The starting design is a helical minibinder of 66 residues, and its target is a DUF4279 domain-containing protein from Cohnella.

Target sequence: MSTRLLSESLVRERFPHLRYVRIHTSGKQTATIYAWDDQLELREEDRANLLKFASAYLTPFVCFNVKPYGQTREERVPAAPEVPDDVREAAMNRGSDLHDIIDVVDRMLAGGRISFDRYDRTNAVVYLTIRSTLPISPIERELIGLYLYELLPLGTQSSVQYI

Starting binder sequence: QELSFEEYEKDPEYFLAVITLYNSADKLGGSDVEAFRKAVEEMKKIDPEEAKKLEKIVDVYEKEQQ

Folding the sequences together gives this model.
């Protein structure tokens, strides 16, 4: 699985001179890598090498763009969310599957369960349902959305129905 | 007993494999089988265990087209 966190980790490992790295799903099956070196520049050599690396090793059928890190402000890229260790560990594990994602989220739901409904191929949306015997507050729903953002593969989005 | 392609599409264990096959077909054009086989070969380079999941699904899909 090529999550945002795993993908950023792989980029930093391969390109340690790129001190600023942010990856974000920018559309259906599309992700953008924002990068700068310690001089706050994205040299063309680095841009081309990073694009080649991403296309070959991160996610073979996601379209990648590579842009200077400063463009995160112009494009209003949200700050990377803070996530619990359990979420981070699952996101960083290449072998994680949707069962592992469901298990992580289930452990956060005191009286509920999350299930996979379907994947909308046309819009790249993962439909999930949370069934809960306890009320789930708007803050908890927002947090679950942030965790799913980190747990699901690049190029996808989630949609959660609460029942 | 072996799952149908439709059953694989609904199985959370095969979620990533199915997405990869869909993405290959959407991106490469040509027949779905050709795109799916390409996806298997590319995945072998990155994650051999996931490639086994892809190949299993593609084999079933190909049988169902016959």

The binder lays its second helix across the target. At one end, binder P12 and F15 settle against a largely hydrophobic patch around target L98 and F116. Midway, binder I19 and Y22 rest on target Y119, while binder D26 forms a salt bridge with target R121 and a hydrogen bond with target Q29. At the other end, the second and third helices gather around a target loop carrying P60 and F61.

All structures and binding effects here come from computer prediction, with none measured in a laboratory. Mutations are always in the binder, and each mutant is compared with the baseline, the best design so far.

## Mutant 1: P12L and F15W

Problem: True or false: the P12L, F15W mutant is predicted to bind less tightly than the baseline.

Solution: True, by a wide margin, and the model cannot place it reliably. In the baseline, P12 rests on target L98, H99 and F116, and F15 fits among target L98, F116, Y119, V126 and P153. Losing proline's rigidity or crowding this patch could each be responsible.

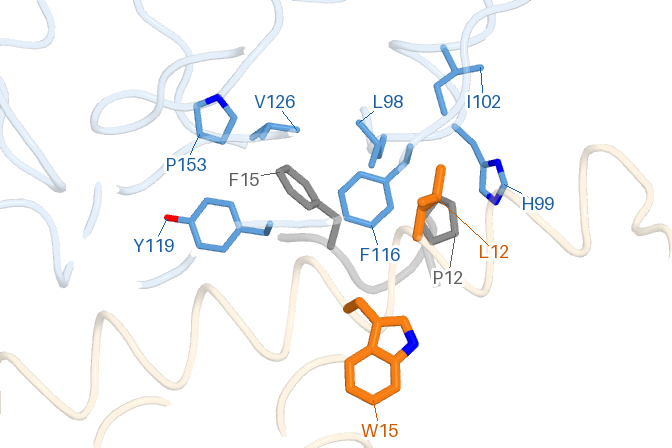
P12L and F15W are overlaid on the baseline pose near target L98, H99, F116 and Y119, with old side chains gray, new ones orange and target residues blue. Dashes in these pictures mark polar contacts in a single prediction; the description keeps to bonds found in a majority of the models.

## Mutant 2: E9Q

Problem: Would you expect E9Q to loosen the binder's hold?

Solution: Yes, the predicted hold loosens. Position 9, in the first helix, only grazes target F116 with either side chain. Binder K27 gains hydrogen bonds to the backbone of target P60 and V62, so the contacts do not explain the decline.

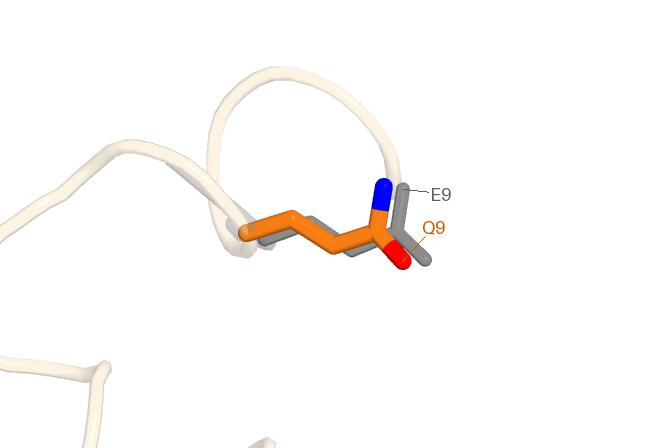
E9Q is shown with no target residue near enough to draw.

## Mutant 3: Y22L and I46Y

Problem: Is Y22L with I46Y likely to hurt the interaction?

Solution: Yes, it is predicted to hurt badly, leaving no dependable pose. Baseline Y22 lies against target Y119 and R121, and I46, in the third helix, meets target P60. One site loses an aromatic ring as the other gains one, and their effects cannot be separated.

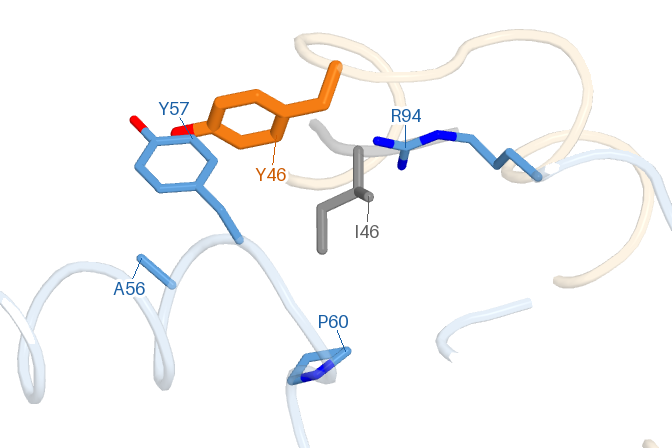
I46Y is overlaid on the baseline pose near target Y57, P60 and R94.

## Mutant 4: E9M

Problem: Would E9M count as an affinity-maturing change?

Solution: No, predicted affinity erodes. Methionine skims target F116 just as glutamate does, and binder K27 adds a hydrogen bond to the backbone of target P60. Like E9Q, this removes a negative charge, but the interface offers no clear cause.

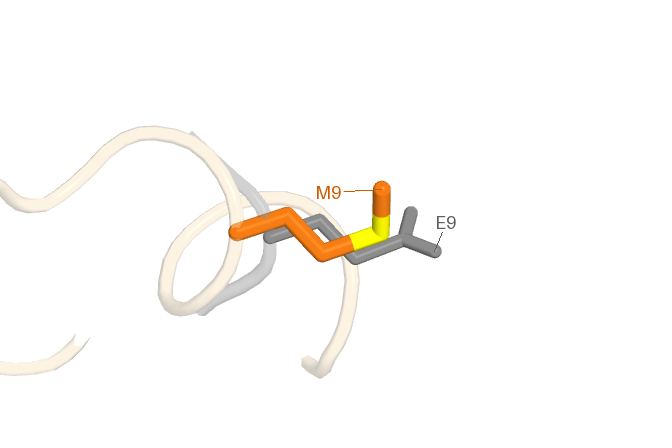
E9M appears alone, with no target residue in close range.

## Mutant 5: D26G and E42K

Problem: True or false: the D26G, E42K mutant is predicted to bind less tightly than the baseline.

Solution: True, far less tightly, and its placement is uncertain. Glycine cannot keep D26's links to target Q29 and R121, and it tends to destabilize helices. E42K also reverses a charge that lies against target F61, so either mutation could do the damage.

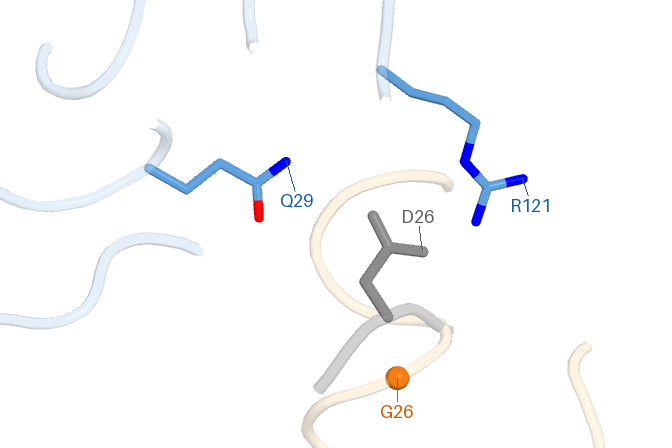
D26G is shown beside target Q29 and R121.

## Mutant 6: F15I and A39R

Problem: Would you expect F15I with A39R to loosen the hold?

Solution: Yes, sharply in the prediction, which settles on no clear binding mode. Isoleucine may underfill the space F15 occupies between target L98, Y119 and P153. Arginine, meanwhile, puts a long charged chain where the small A39 meets target F61.

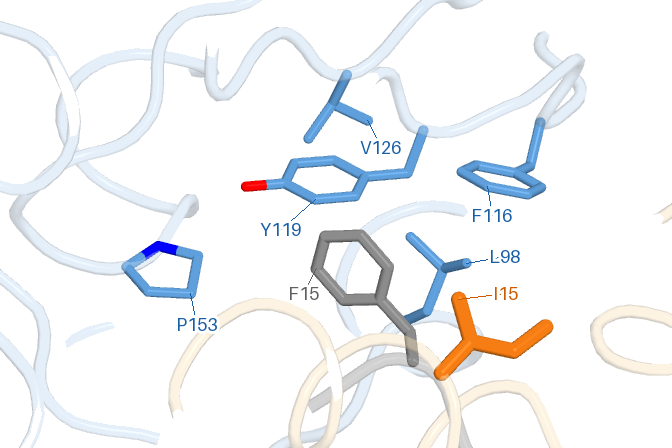
F15I is shown among target L98, F116, Y119, V126 and P153.

## Mutant 7: N23Y

Problem: Could you tell me whether N23Y is likely to hurt the interaction?

Solution: Yes, severe harm is predicted, with no trustworthy pose. N23 sits on the second helix against target Q29 and F61. A tyrosine ring is probably too large for that space.

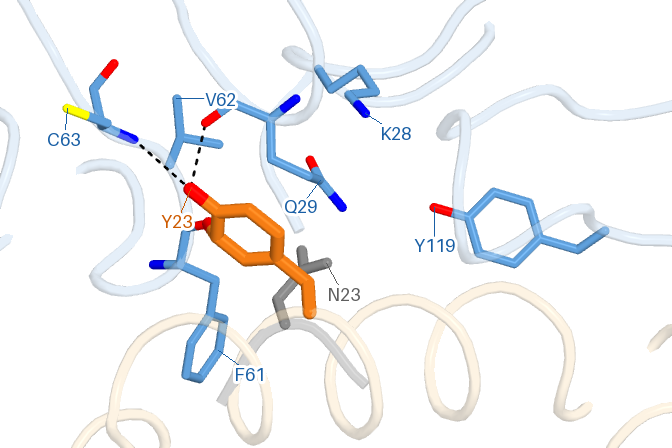
N23Y is shown near target Q29, F61, V62 and Y119.

## Mutant 8: A39G

Problem: Would A39G be considered affinity-maturing?

Solution: No, predicted affinity falls steeply, and the model loses track of how the binder sits. The mutation removes only the methyl group that touches target F61. That small contact may matter, or glycine may unsettle the third helix.

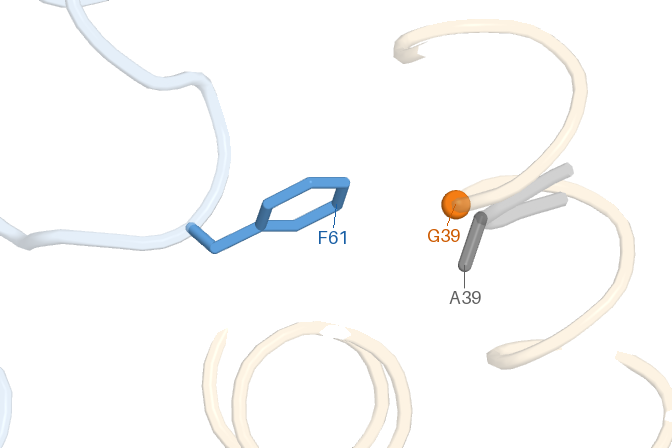
A39G is shown next to target F61.

## Mutant 9: E9V and K27M

Problem: True or false: the E9V, K27M mutant is predicted to bind less tightly than the baseline.

Solution: False; it is predicted to bind far more tightly, and both mutations enter the baseline. Where K27 packs against target F61, M27 also reaches target V62 and C63. V9 still only brushes target F116. Binder N23 gains a backbone hydrogen bond with target Q29 and binder I46 reaches target Y57, while the T20 contact with target F61 and the D26 bond to target Q29 disappear. Flexible, uncharged methionine plausibly suits this hydrophobic surface, though neither mutation is tested alone.

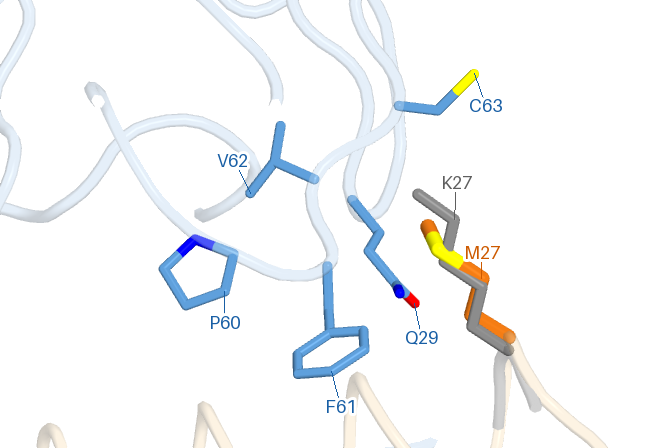
K27M is shown beside target P60, F61, V62 and C63.

## Mutant 10: Y22I

Problem: Would you expect Y22I to loosen the hold?

Solution: Yes, the modelled hold is much looser. Isoleucine still touches target Y119 and R121, but binder N23 loses its backbone bond with target Q29 and its contact with target F61, and binder M27 leaves target V62. Tyrosine's broad ring may keep the helix seated in a way a branched chain cannot.

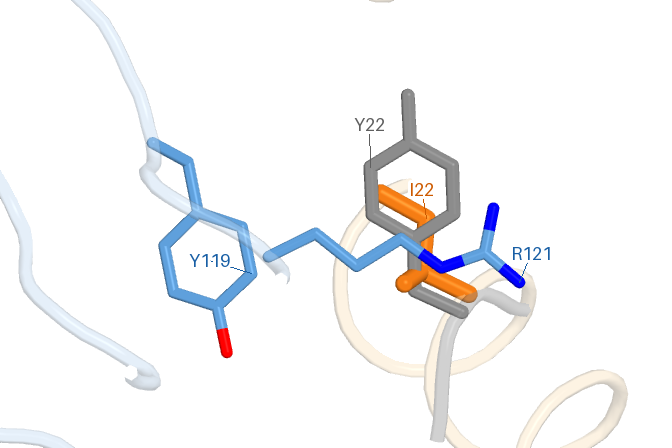
Y22I is shown against target Y119 and R121.

## Mutant 11: L16A and N23D

Problem: Is L16A with N23D likely to hurt the interaction?

Solution: No, predicted binding stays about the same, and neither mutation is kept. A16 retains leucine's contact with target M1 but gives up target P153. D23 preserves the backbone bond with target Q29 and the packing on target Q29 and F61, probably because aspartate is so close to asparagine in shape.

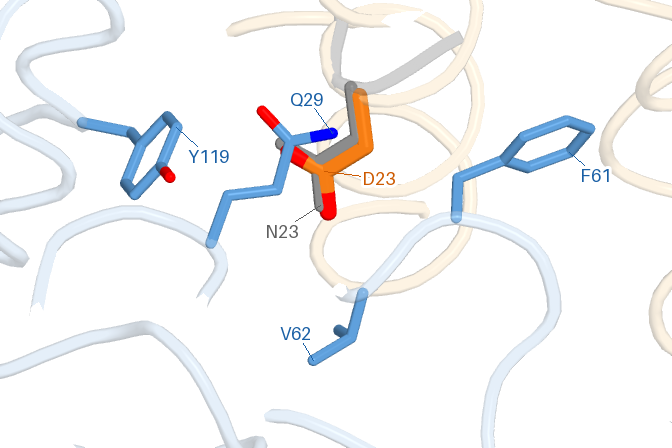
N23D is shown near target Q29, F61, V62 and Y119.

## Mutant 12: P12V and I46K

Problem: Would P12V with I46K mature affinity?

Solution: No, predicted affinity drops heavily, and no credible pose emerges. Valine lacks the ring with which P12 stiffens its loop beside target L98 and H99. Lysine brings a charge to where I46 covers the rings of target Y57 and P60. Either could be at fault.

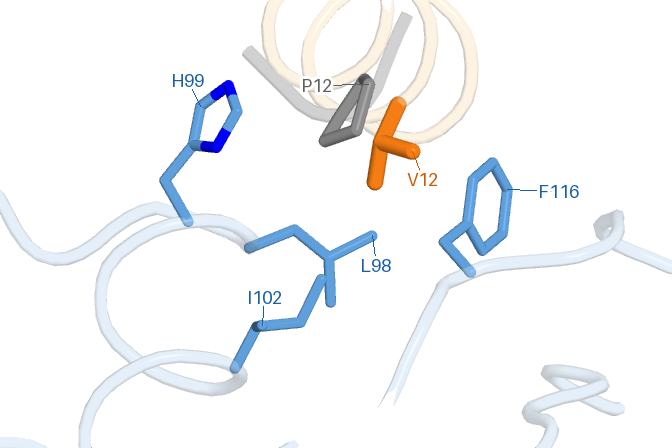
P12V is overlaid on the baseline pose near target L98, H99, I102 and F116.

## Mutant 13: I19V and Y22T

Problem: True or false: the I19V, Y22T mutant is predicted to bind less tightly than the baseline.

Solution: True, much less tightly. V19 still touches target Y119, but T22 lets go of it and keeps only target R121. Binder D26 also loses its salt bridge to target R121. Although binder F15 picks up target Y119, shrinking both side chains probably leaves this region poorly filled.

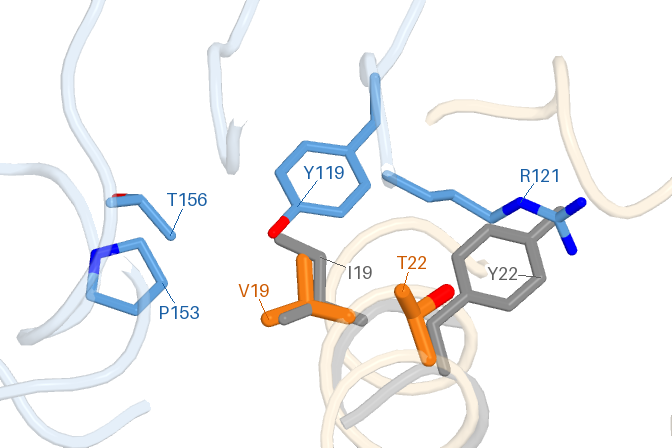
I19V and Y22T are shown near target Y119, R121, P153 and T156.

## Mutant 14: K10A and I19R

Problem: Would you expect K10A with I19R to loosen the hold?

Solution: Yes, a large loss is predicted. Position 10 hardly meets target F116 before or after. R19 keeps isoleucine's contact with target Y119, reaches target P153, and hydrogen-bonds to target T156 and the backbone of target L154. Binder F15, however, slips off target F116 and L152. The new bonds may not repay the cost of partly burying a charge, though K10A could also contribute.

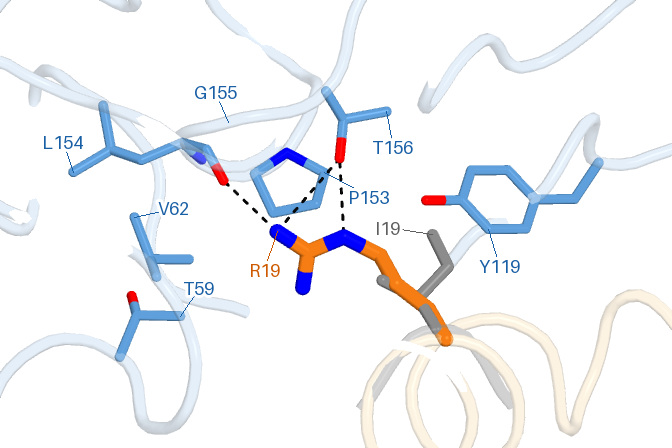
I19R is shown among target Y119, P153, L154 and T156.

## Mutant 15: E13K

Problem: Could you tell me whether E13K is likely to hurt the interaction?

Solution: No, the predicted interaction is roughly unchanged, and the baseline stays. E13, in the loop before the second helix, lightly touches target D97 and H99, and K13 brushes only target D97. Lysine forms no salt bridge there, suggesting that this position is too peripheral for its charge to count.

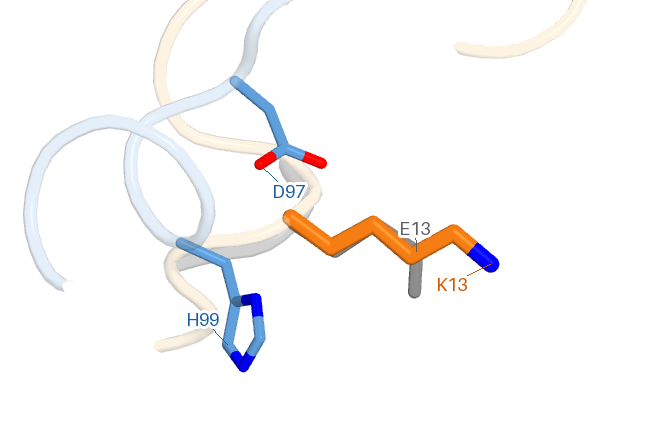
E13K is shown near target D97 and H99.

## Mutant 16: L28F

Problem: Would L28F be considered affinity-maturing?

Solution: No, predicted affinity declines. Both side chains touch target F61, and binder T20, N23 and M43 gain contacts with it. But binder M27 loses target C63, and binder M43 and I46 lose target P60. The larger ring seems to shift the fit around this loop at the expense of its neighbors.

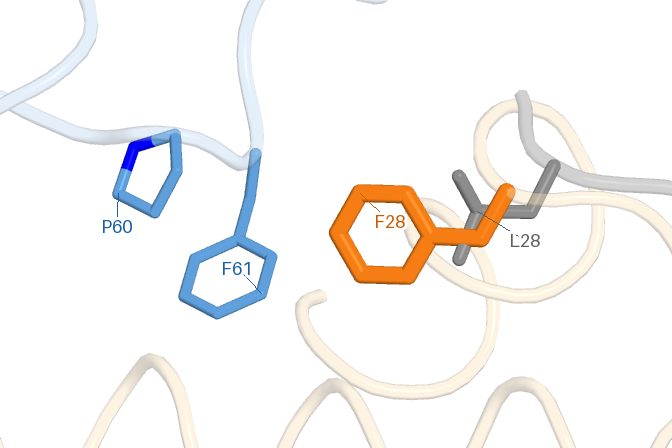
L28F is shown beside target P60 and F61.

## Mutant 17: I19W

Problem: True or false: the I19W mutant is predicted to bind less tightly than the baseline.

Solution: False; it is predicted to bind more tightly and becomes the baseline. Isoleucine packs only on target Y119, whereas tryptophan spans target T59, V62, Y119, P153 and T156 and hydrogen-bonds to Y119. Binder P12 and L16 gain backbone hydrogen bonds with target H99 and D97 respectively, and binder F15 trades target F116 and L152 for Y119. Tryptophan appears to fill spare room, offering a polar group without arginine's charge.

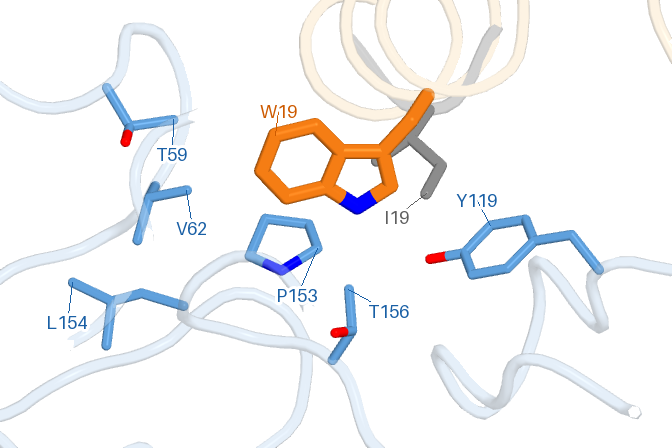
I19W is shown among target T59, V62, Y119, P153 and T156.

## Mutant 18: N23L and K53Y

Problem: Would you expect N23L with K53Y to loosen the hold?

Solution: Yes, the predicted hold weakens greatly, and the pose becomes unreliable. Leucine replaces a small polar side chain beside target Q29 and F61. Tyrosine cannot maintain the salt bridge from K53, in the fourth helix, to target D97. Either loss might suffice.

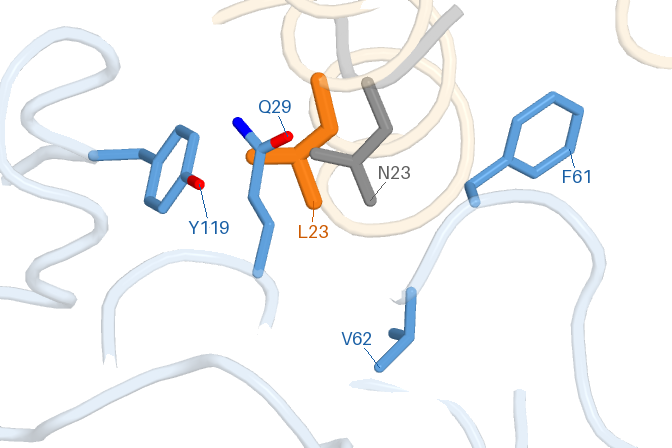
N23L is shown near target Q29, F61, V62 and Y119.

## Mutant 19: K53F

Problem: Is K53F likely to hurt the interaction?

Solution: Yes, it is predicted to hurt a great deal. The salt bridge to target D97 goes, and F53 finds no lasting partner. Binder P12 loses target H99 and binder W19 loses target T59, despite a new salt bridge from binder D32 to target R121. The lysine probably helps anchor this side of the interface.

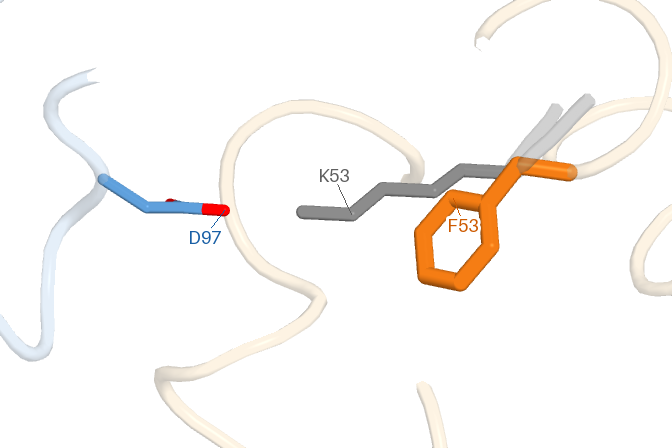
K53F is shown near target D97.

## What the target wants

The best design is mutant 17, which carries E9V, I19W and K27M. It is predicted to bind far better than the start, with a confidently modelled interface.

Final binder sequence: QELSFEEYVKDPEYFLAVWTLYNSADMLGGSDVEAFRKAVEEMKKIDPEEAKKLEKIVDVYEKEQQ

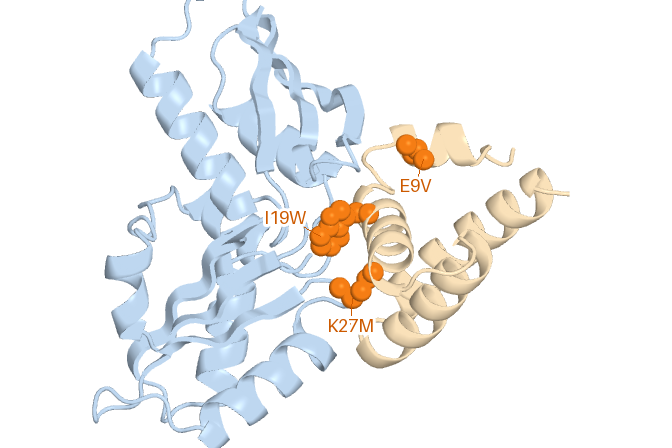
The final complex has the target in pale blue, the binder in pale orange and the side chains changed from the start as orange spheres.

The predictions favor a second helix with an aromatic center: tryptophan at binder position 19, bridging target V62, Y119 and P153, and tyrosine at 22, against target Y119 and R121. Around target F61, they favor a compact polar residue at binder position 23, leucine over phenylalanine at 28, and alanine at 39. Methionine at 27 extends that packing, although it shares its predicted gain with valine at 9. At the edge, they favor a positive charge at binder position 53, facing target D97.

Binder P12, F15, D26, E42 and I46 also make up the interface and are best kept, though each is changed only alongside another mutation. Positions 13 and 16 look more forgiving. The predictions argue against smaller side chains at 22, a large ring at 23, glycine at 39, an aromatic at 53 and, less certainly, a charge at 19. Added hydrogen bonds alone do not ensure better predicted binding; the favored designs broaden hydrophobic packing while keeping the salt bridges to target D97 and R121.